Side-chain changes in a minibinder against a Nitrospirales TNase-like domain

The binder covers a patch of strands and neighbouring helices and loops on a TNase-like domain-containing protein from Nitrospirales. This surface mixes aromatic and aliphatic side chains with a few polar and charged ones, and the 70-residue minibinder meets it with three strands and a loop. All structures and binding effects here come from computation, and none is a lab measurement.

Target sequence: MHKVAWIFMLTIVSVGLEAYGSVSDADFTRQTAHVVWVFDGDTIVVTLPGKSGNYEANLMAVDAAGWGEDGGSCYALEAAEFLRSLIFDKDIVITWDSADKIDRRGRLLVYAEIDGKDVNADVIRRGNAWVPRKYPADKKAEYIEIERVARESKIGLWETCPERYLKHRPPM

Starting binder: MSIEVKAANVNPFDPNEVDVMVKLDGKAQLLIVKLSPETIEHVKKHGTLDEPELSPELREAIIKAIKKAQ

Backbone model:
């Protein structure tokens, strides 16, 4: 019973050779990544040194407005443009959280740096994103304080977006 | 009313797809433009895109994205 189930599982994993890259536990090191696409204010596509294929990655502890069925939600374009201006077609340094390194969809969860600056913090500081409260993250408390300052100072999305877009955000 | 193109890139996971971030009549949208392999090859070779339904701004952005992805 177990042997048959494991053989089937291994076969499925082996068939996963696509445009998407693969990773193992040894790959979760501080390293350079090249940003080949910015999909929205928290989701990017990178290439990794010595690896083939593309890797979808989310900024750890960062949640930004995305693209819905009826177009972008409030601040989706602004958040995407800001992140793109910082990192698109550039090398970044990625580091990893002590919690999950890959989400349920197989996307990398990363802390990104460019020119000595914390990209994850910067998107929050400029009011382009917020911190999801549900999941653990090493820098969560630091980022919540950055978000609070942006929110109380009415920076970015906190000035621009109507209340209905704000109701999915953490309580004040 | 015109289209304002903010960014365009060939989808790294689908070479026949160009994703275009735009403002269309002031509203932010992500346009998914699917092109035939023949059209993409024509753009790579000749730098032109013969799609009459595309605005000049969108046409230029798509051409630039395809050539950058070479």
């Amino acid at each position: 019973m177990h042997k048959v189930a494991w053989i089937f599982m291994l076969t499925i994993v082996s068939v996963g050779l696509e445009a998407y890259g693969s990773v193992s536990d040894a790959d979760f090191t501080r390293q350079t990544a090249h940003v080949v696409w910015v999909f929205d204010g928290d989701t990017i596509v990178v290439t990794l040194p010595g690896k083939s294929g593309n890797y979808e990655a989310n900024l750890m502890a960062v949640d930004a407005a995305g693209w819905g069925e009826d177009g972008g939600s409030c601040y989706a374009l602004e958040a995407a443009e800001f992140l793109r201006s910082l990192i698109f077609d550039k090398d970044i340094v990625i580091t990893w959280d002590s919690a999950d390194k890959i989400d349920r969809r197989g996307r990398l969860l990363v802390y990104a740096e460019i020119d000595g600056k914390d990209v994850n913090a910067d998107v929050i500081r400029r009011g382009n994103a917020w911190v999801p409260r549900k999941y653990p993250a090493d820098k969560k408390a630091e980022y919540i304080e950055i978000e609070r300052v942006a929110r109380e100072s009415k920076i970015g999305l906190w000035e621009t977006c109507p209340e209905r877009y704000l109701k999915h955000r953490p309580p004040m | 009313m015109s289209i304002e193109v903010k960014a365009a890139n060939v989808n790294p996971f689908d070479p026949n797809e160009v994703d275009v971030m735009v403002k269309l009549d002031g509203k932010a949208q992500l346009l998914i433009v699917k092109l035939s392999p023949e059209t993409i090859e024509h753009v790579k070779k000749h730098g032109t895109l013969d799609e009459p339904e595309l605005s000049p701004e969108l046409r230029e952005a798509i051409i630039k994205a395809i050539k950058k992805a070479q």

Each mutant is made from the current lead, initially the starting binder, and compared with it.

The first change is N to H at position 9, in the binder's first strand. N9 hydrogen-bonds to the backbone of target V36 and rests against target W37. Predicted affinity falls. No reliable bound arrangement emerges, perhaps because the larger ring cannot put a hydrogen-bonding group where the amide does.

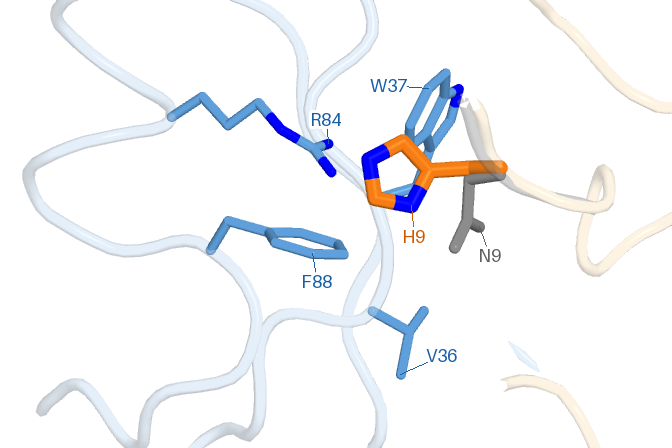
N to H at position 9, overlaid on the lead's pose near target V36, W37, R84 and F88, with the old side chain gray, the new one orange and target residues blue. Throughout, dashed lines are the polar contacts of just the one model drawn; the discussion ignores those that don't recur across predictions.

Next is M to D at position 21, in the second strand, where methionine touches target W37, W67 and A80. Computed binding goes down, and the complex is too uncertain to read contacts from. Burying a short, charged group among nonpolar residues is probably costly.

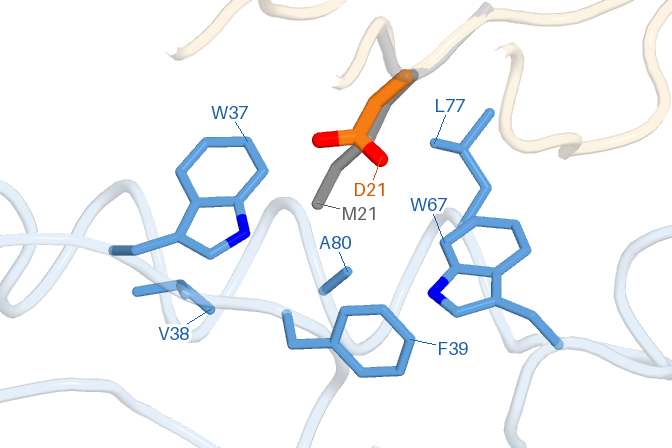
M to D at position 21, overlaid near target W37, W67, L77 and A80.

The binder's loop residue F13 lies against target Y20, V45 and N54. With F to K at position 13, predicted affinity drops. The mutant has no dependable placement, and lysine is presumably a poor substitute for a flat, nonpolar ring.

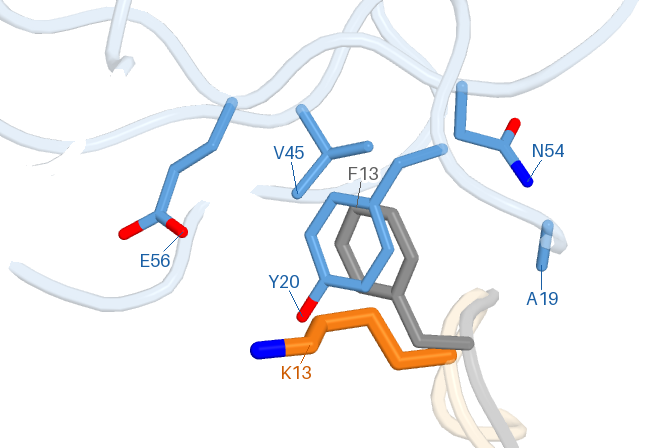
F to K at position 13, overlaid near target Y20, V45 and N54.

L to D at position 30 replaces a third-strand leucine that contacts target F39 and W67. Computed binding goes down, with no convincing docking. Those aromatic rings likely offer a carboxylate little in return for the water it sheds.

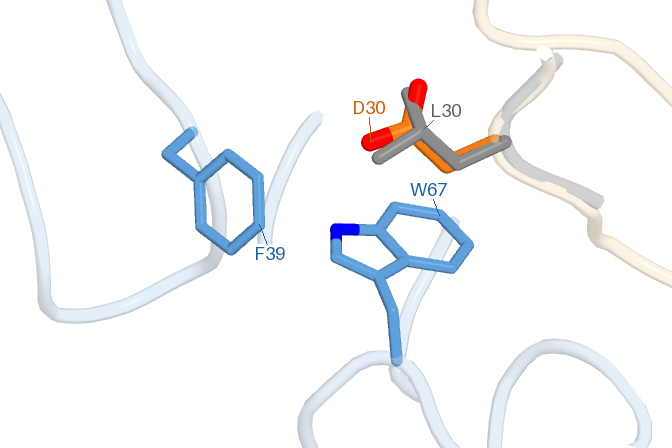
L to D at position 30, overlaid near target F39 and W67.

In the same strand, binder A28 touches target L77 and makes a backbone-to-backbone hydrogen bond with target G72. Changing A to F at position 28 lowers predicted affinity. The binder's position becomes uncertain, plausibly because a ring is too bulky where the two backbones come so close.

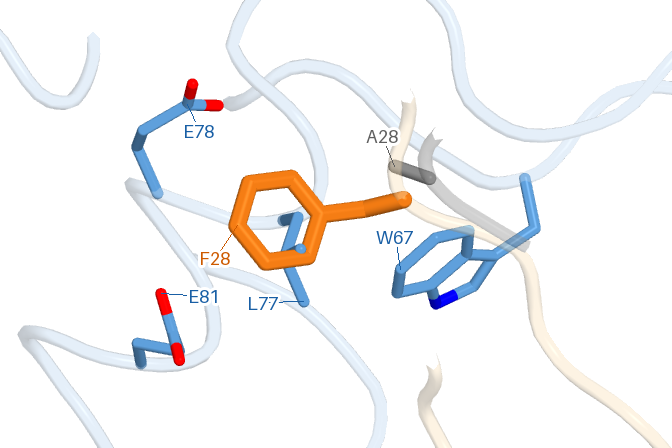
A to F at position 28, overlaid near target W67, L77, E78 and E81.

L to I at position 30 puts an isomer in place of the leucine facing target F39 and W67. Predicted affinity falls, and no trustworthy complex results. Being nonpolar is apparently not enough, and branching next to the backbone may give the wrong shape.

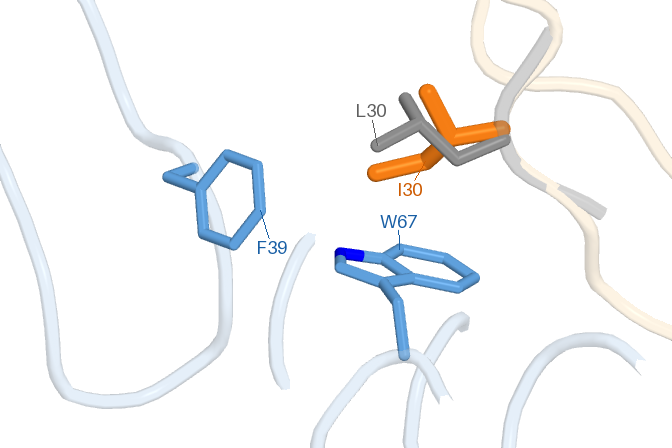
L to I at position 30, overlaid near target F39 and W67.

D to E at position 19 lengthens a second-strand side chain that sits against target W37. Computed binding goes down, leaving the docking unresolved. Since the charge is unchanged, the extra length is the likelier problem.

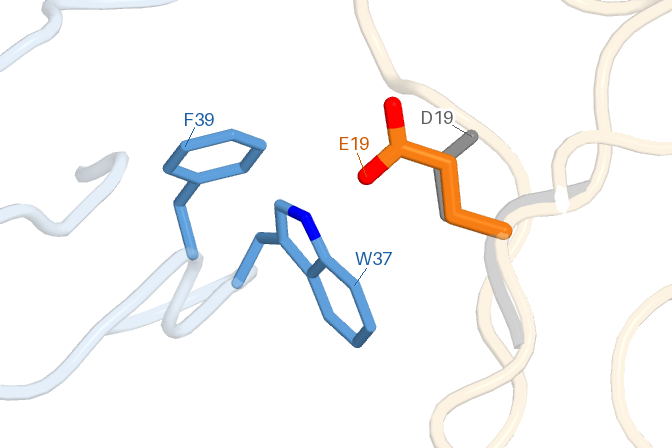
D to E at position 19, overlaid near target W37 and F39.

F to Y at position 13 adds a hydroxyl to the ring that meets target Y20, V45 and N54. The result is a fall in predicted affinity, without a well-defined complex. The hydroxyl may lack either room or a hydrogen-bond partner.

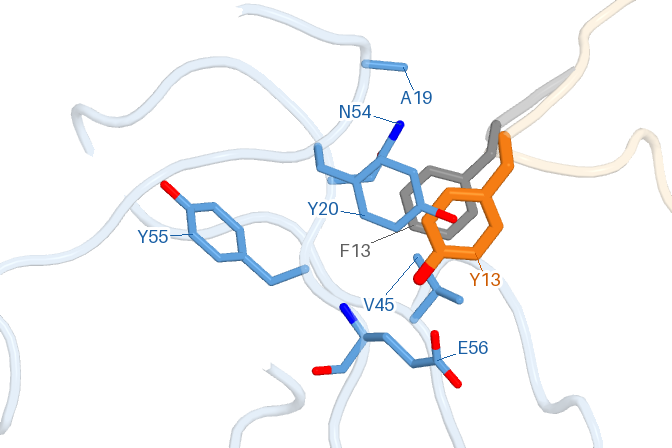
F to Y at position 13, overlaid near target Y20, V45, N54 and Y55.

Binder A7, in the first strand, touches target R84. On changing A to S at position 7, computed binding goes down. No firm placement is found, so the cause is unclear, though a snug site might prefer a plain methyl group.

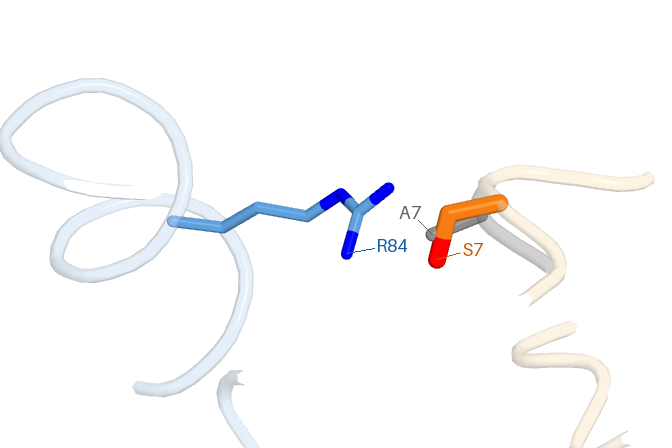
A to S at position 7, overlaid near target R84.

K to P at position 6 replaces a first-strand lysine that lies along target L77 and E81 and forms a salt bridge with the latter. Predicted affinity falls, and the bound geometry is uncertain. Proline has no charge for that bridge and no backbone NH, so both the interface and the strand could suffer.

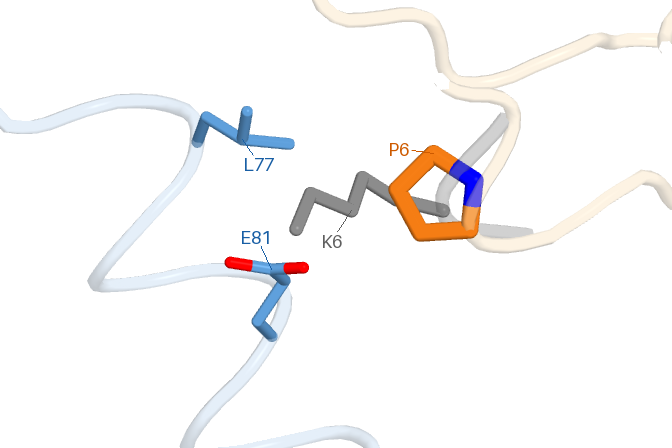
K to P at position 6, overlaid near target L77 and E81.

F to E at position 13 swaps the ring against target Y20, V45 and N54 for an acid. Computed binding goes down, with no credible complex. As neither charge nor an added hydroxyl is tolerated, the site seems to prefer a purely nonpolar ring.

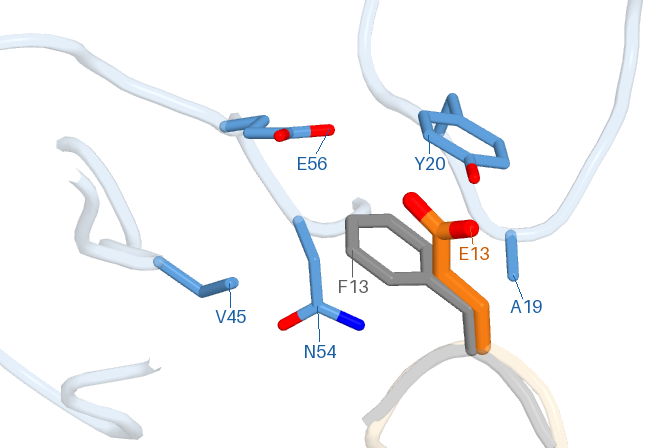
F to E at position 13, overlaid near target Y20, V45, N54 and E56.

A to G at position 28 removes the methyl group from the residue that touches target L77 and hydrogen-bonds to target G72. Predicted affinity rises sharply, and this mutant becomes the current lead. G28 only grazes target W67, G71, G72 and L77, and binder K27 loses its hydrogen bond to the backbone of target D70. These contacts do not explain the gain. Together with the phenylalanine result, it suggests that space is tight and glycine lets the strand settle more comfortably.

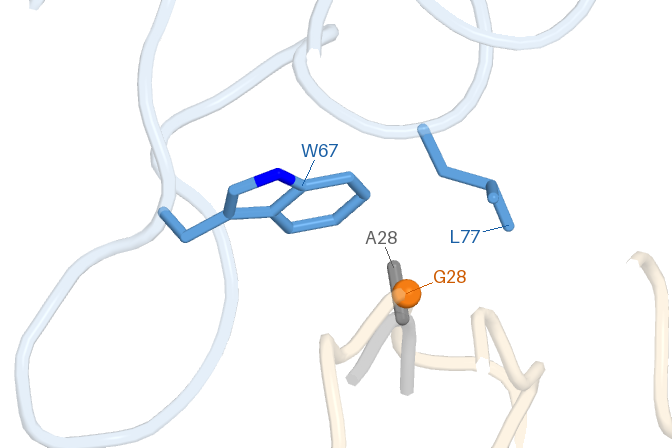
A to G at position 28, with target W67 and L77.

I to Q at position 32 alters a third-strand residue with no persistent target contact. Computed binding goes up, so the current lead now carries G28 and Q32. The glutamine makes no lasting contact either, but binder K27 regains its hydrogen bond to target D70. Any benefit is probably indirect, perhaps through how the strand sits.

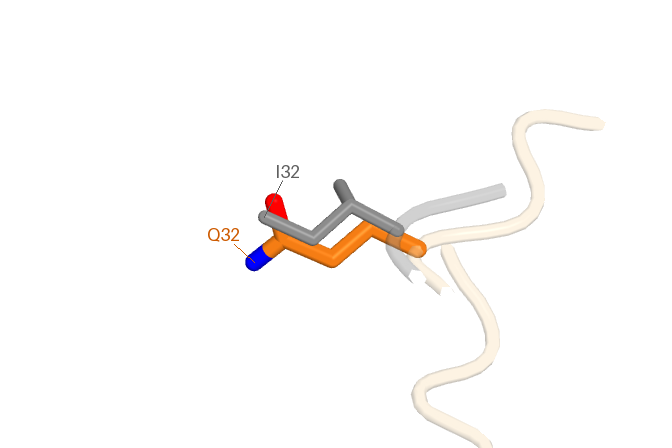
I to Q at position 32, with no target residue close enough to draw.

With L to M at position 30, the leucine against target F39 and W67 gives way to an unbranched side chain. Predicted affinity rises, and M30 joins G28 and Q32 in the current lead. Methionine keeps both contacts and also reaches target W37. Elsewhere, binder A7, P12 and M21 pick up contacts with target W37, N54 and L77 respectively, while binder N9 loses a contact with target F88 and the K27 hydrogen bond disappears again. A flexible, nonpolar chain likely fits among the three rings better than leucine, isoleucine or aspartate.

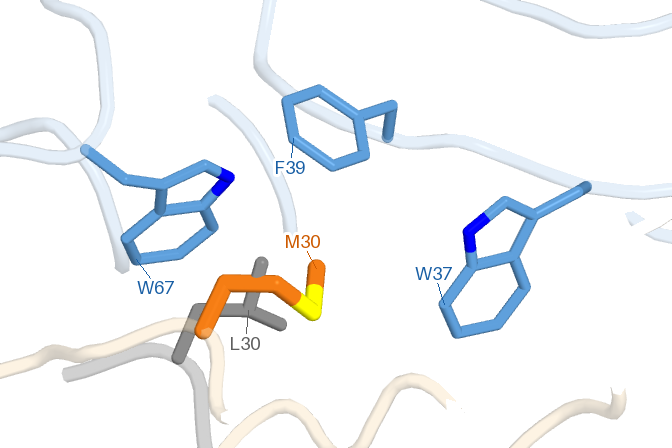
L to M at position 30, with target W37, F39 and W67.

E to Q at position 17 neutralises a second-strand residue that has no regular contact with the target. Computed binding holds about level, and the current lead keeps E17. Glutamine also stays clear of the target, so this charge seems to matter little.

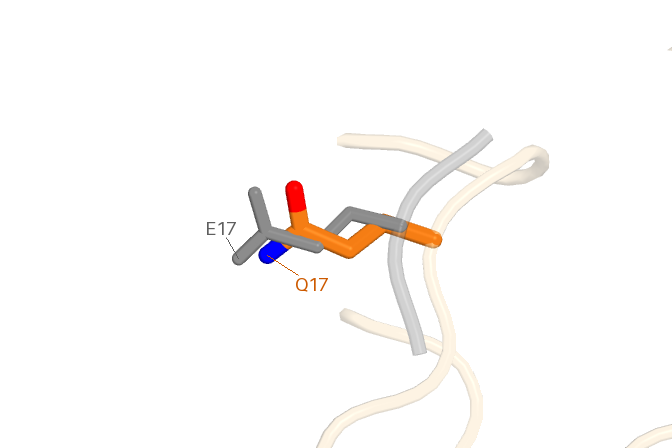
E to Q at position 17, with no target residue close enough to draw.

M to F at position 30 puts a ring in place of the methionine touching target W37, F39 and W67. Predicted affinity falls, so M30 stays. Phenylalanine touches the same three residues, while binder M21 leaves target L77 and gains W37 and F39. The rigid ring may fit less well and disturb its neighbour, a reminder that the same contact partners need not mean the same fit.

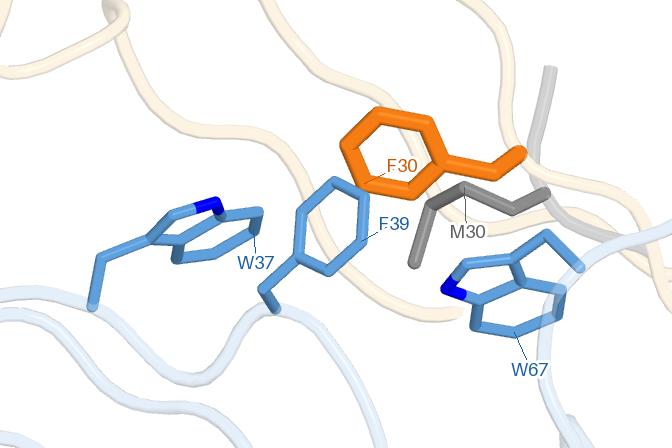
M to F at position 30, with target W37, F39 and W67.

A to K at position 7 replaces an alanine that now touches both target W37 and R84. Computed binding goes down steeply, and no reliable complex remains. Lysine probably crowds the site and brings a positive charge close to the arginine. As with serine, the site appears to prefer something small and nonpolar.

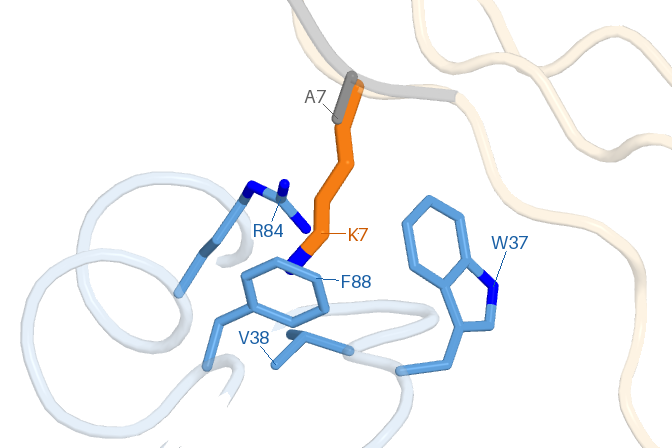
A to K at position 7, overlaid near target W37, V38, R84 and F88.

The best design overall combines A to G at position 28, L to M at position 30 and I to Q at position 32. Its predicted affinity is far above that of the starting binder, and its interface is modelled with confidence.

Final binder: MSIEVKAANVNPFDPNEVDVMVKLDGKGQMLQVKLSPETIEHVKKHGTLDEPELSPELREAIIKAIKKAQ

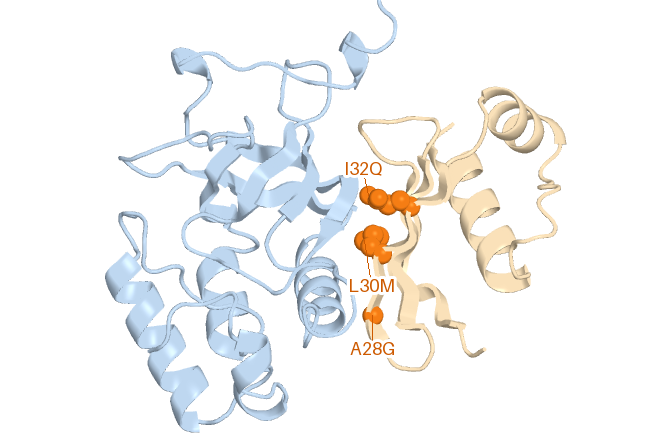
The whole final complex, with the target pale blue, the binder pale orange and the side chains that differ from the start as orange spheres.

For this target, the predictions favor flexible, nonpolar side chains at the centre of the interface: binder M30 against target W37, F39 and W67, and binder M21 against target W67, L77 and A80. Target W37 is also touched by binder A7, N9, P12 and D19. In the loop, the models favor phenylalanine at position 13, beside target Y20, V45 and N54 through E56, while binder P12 makes a backbone hydrogen bond to N54. On the helical side, binder K6 pairs with target E81, and both K6 and K23 touch target L77.

The predictions also favor glycine at 28, alanine at 7 and, away from direct contact, glutamine at 32. They argue against acids at 21 and 30, isoleucine or phenylalanine at 30, a charge or hydroxyl at 7 or 13, bulk at 28 and proline at 6. Histidine at 9 and glutamate at 19 are disfavored too, although both were tried only in the starting binder.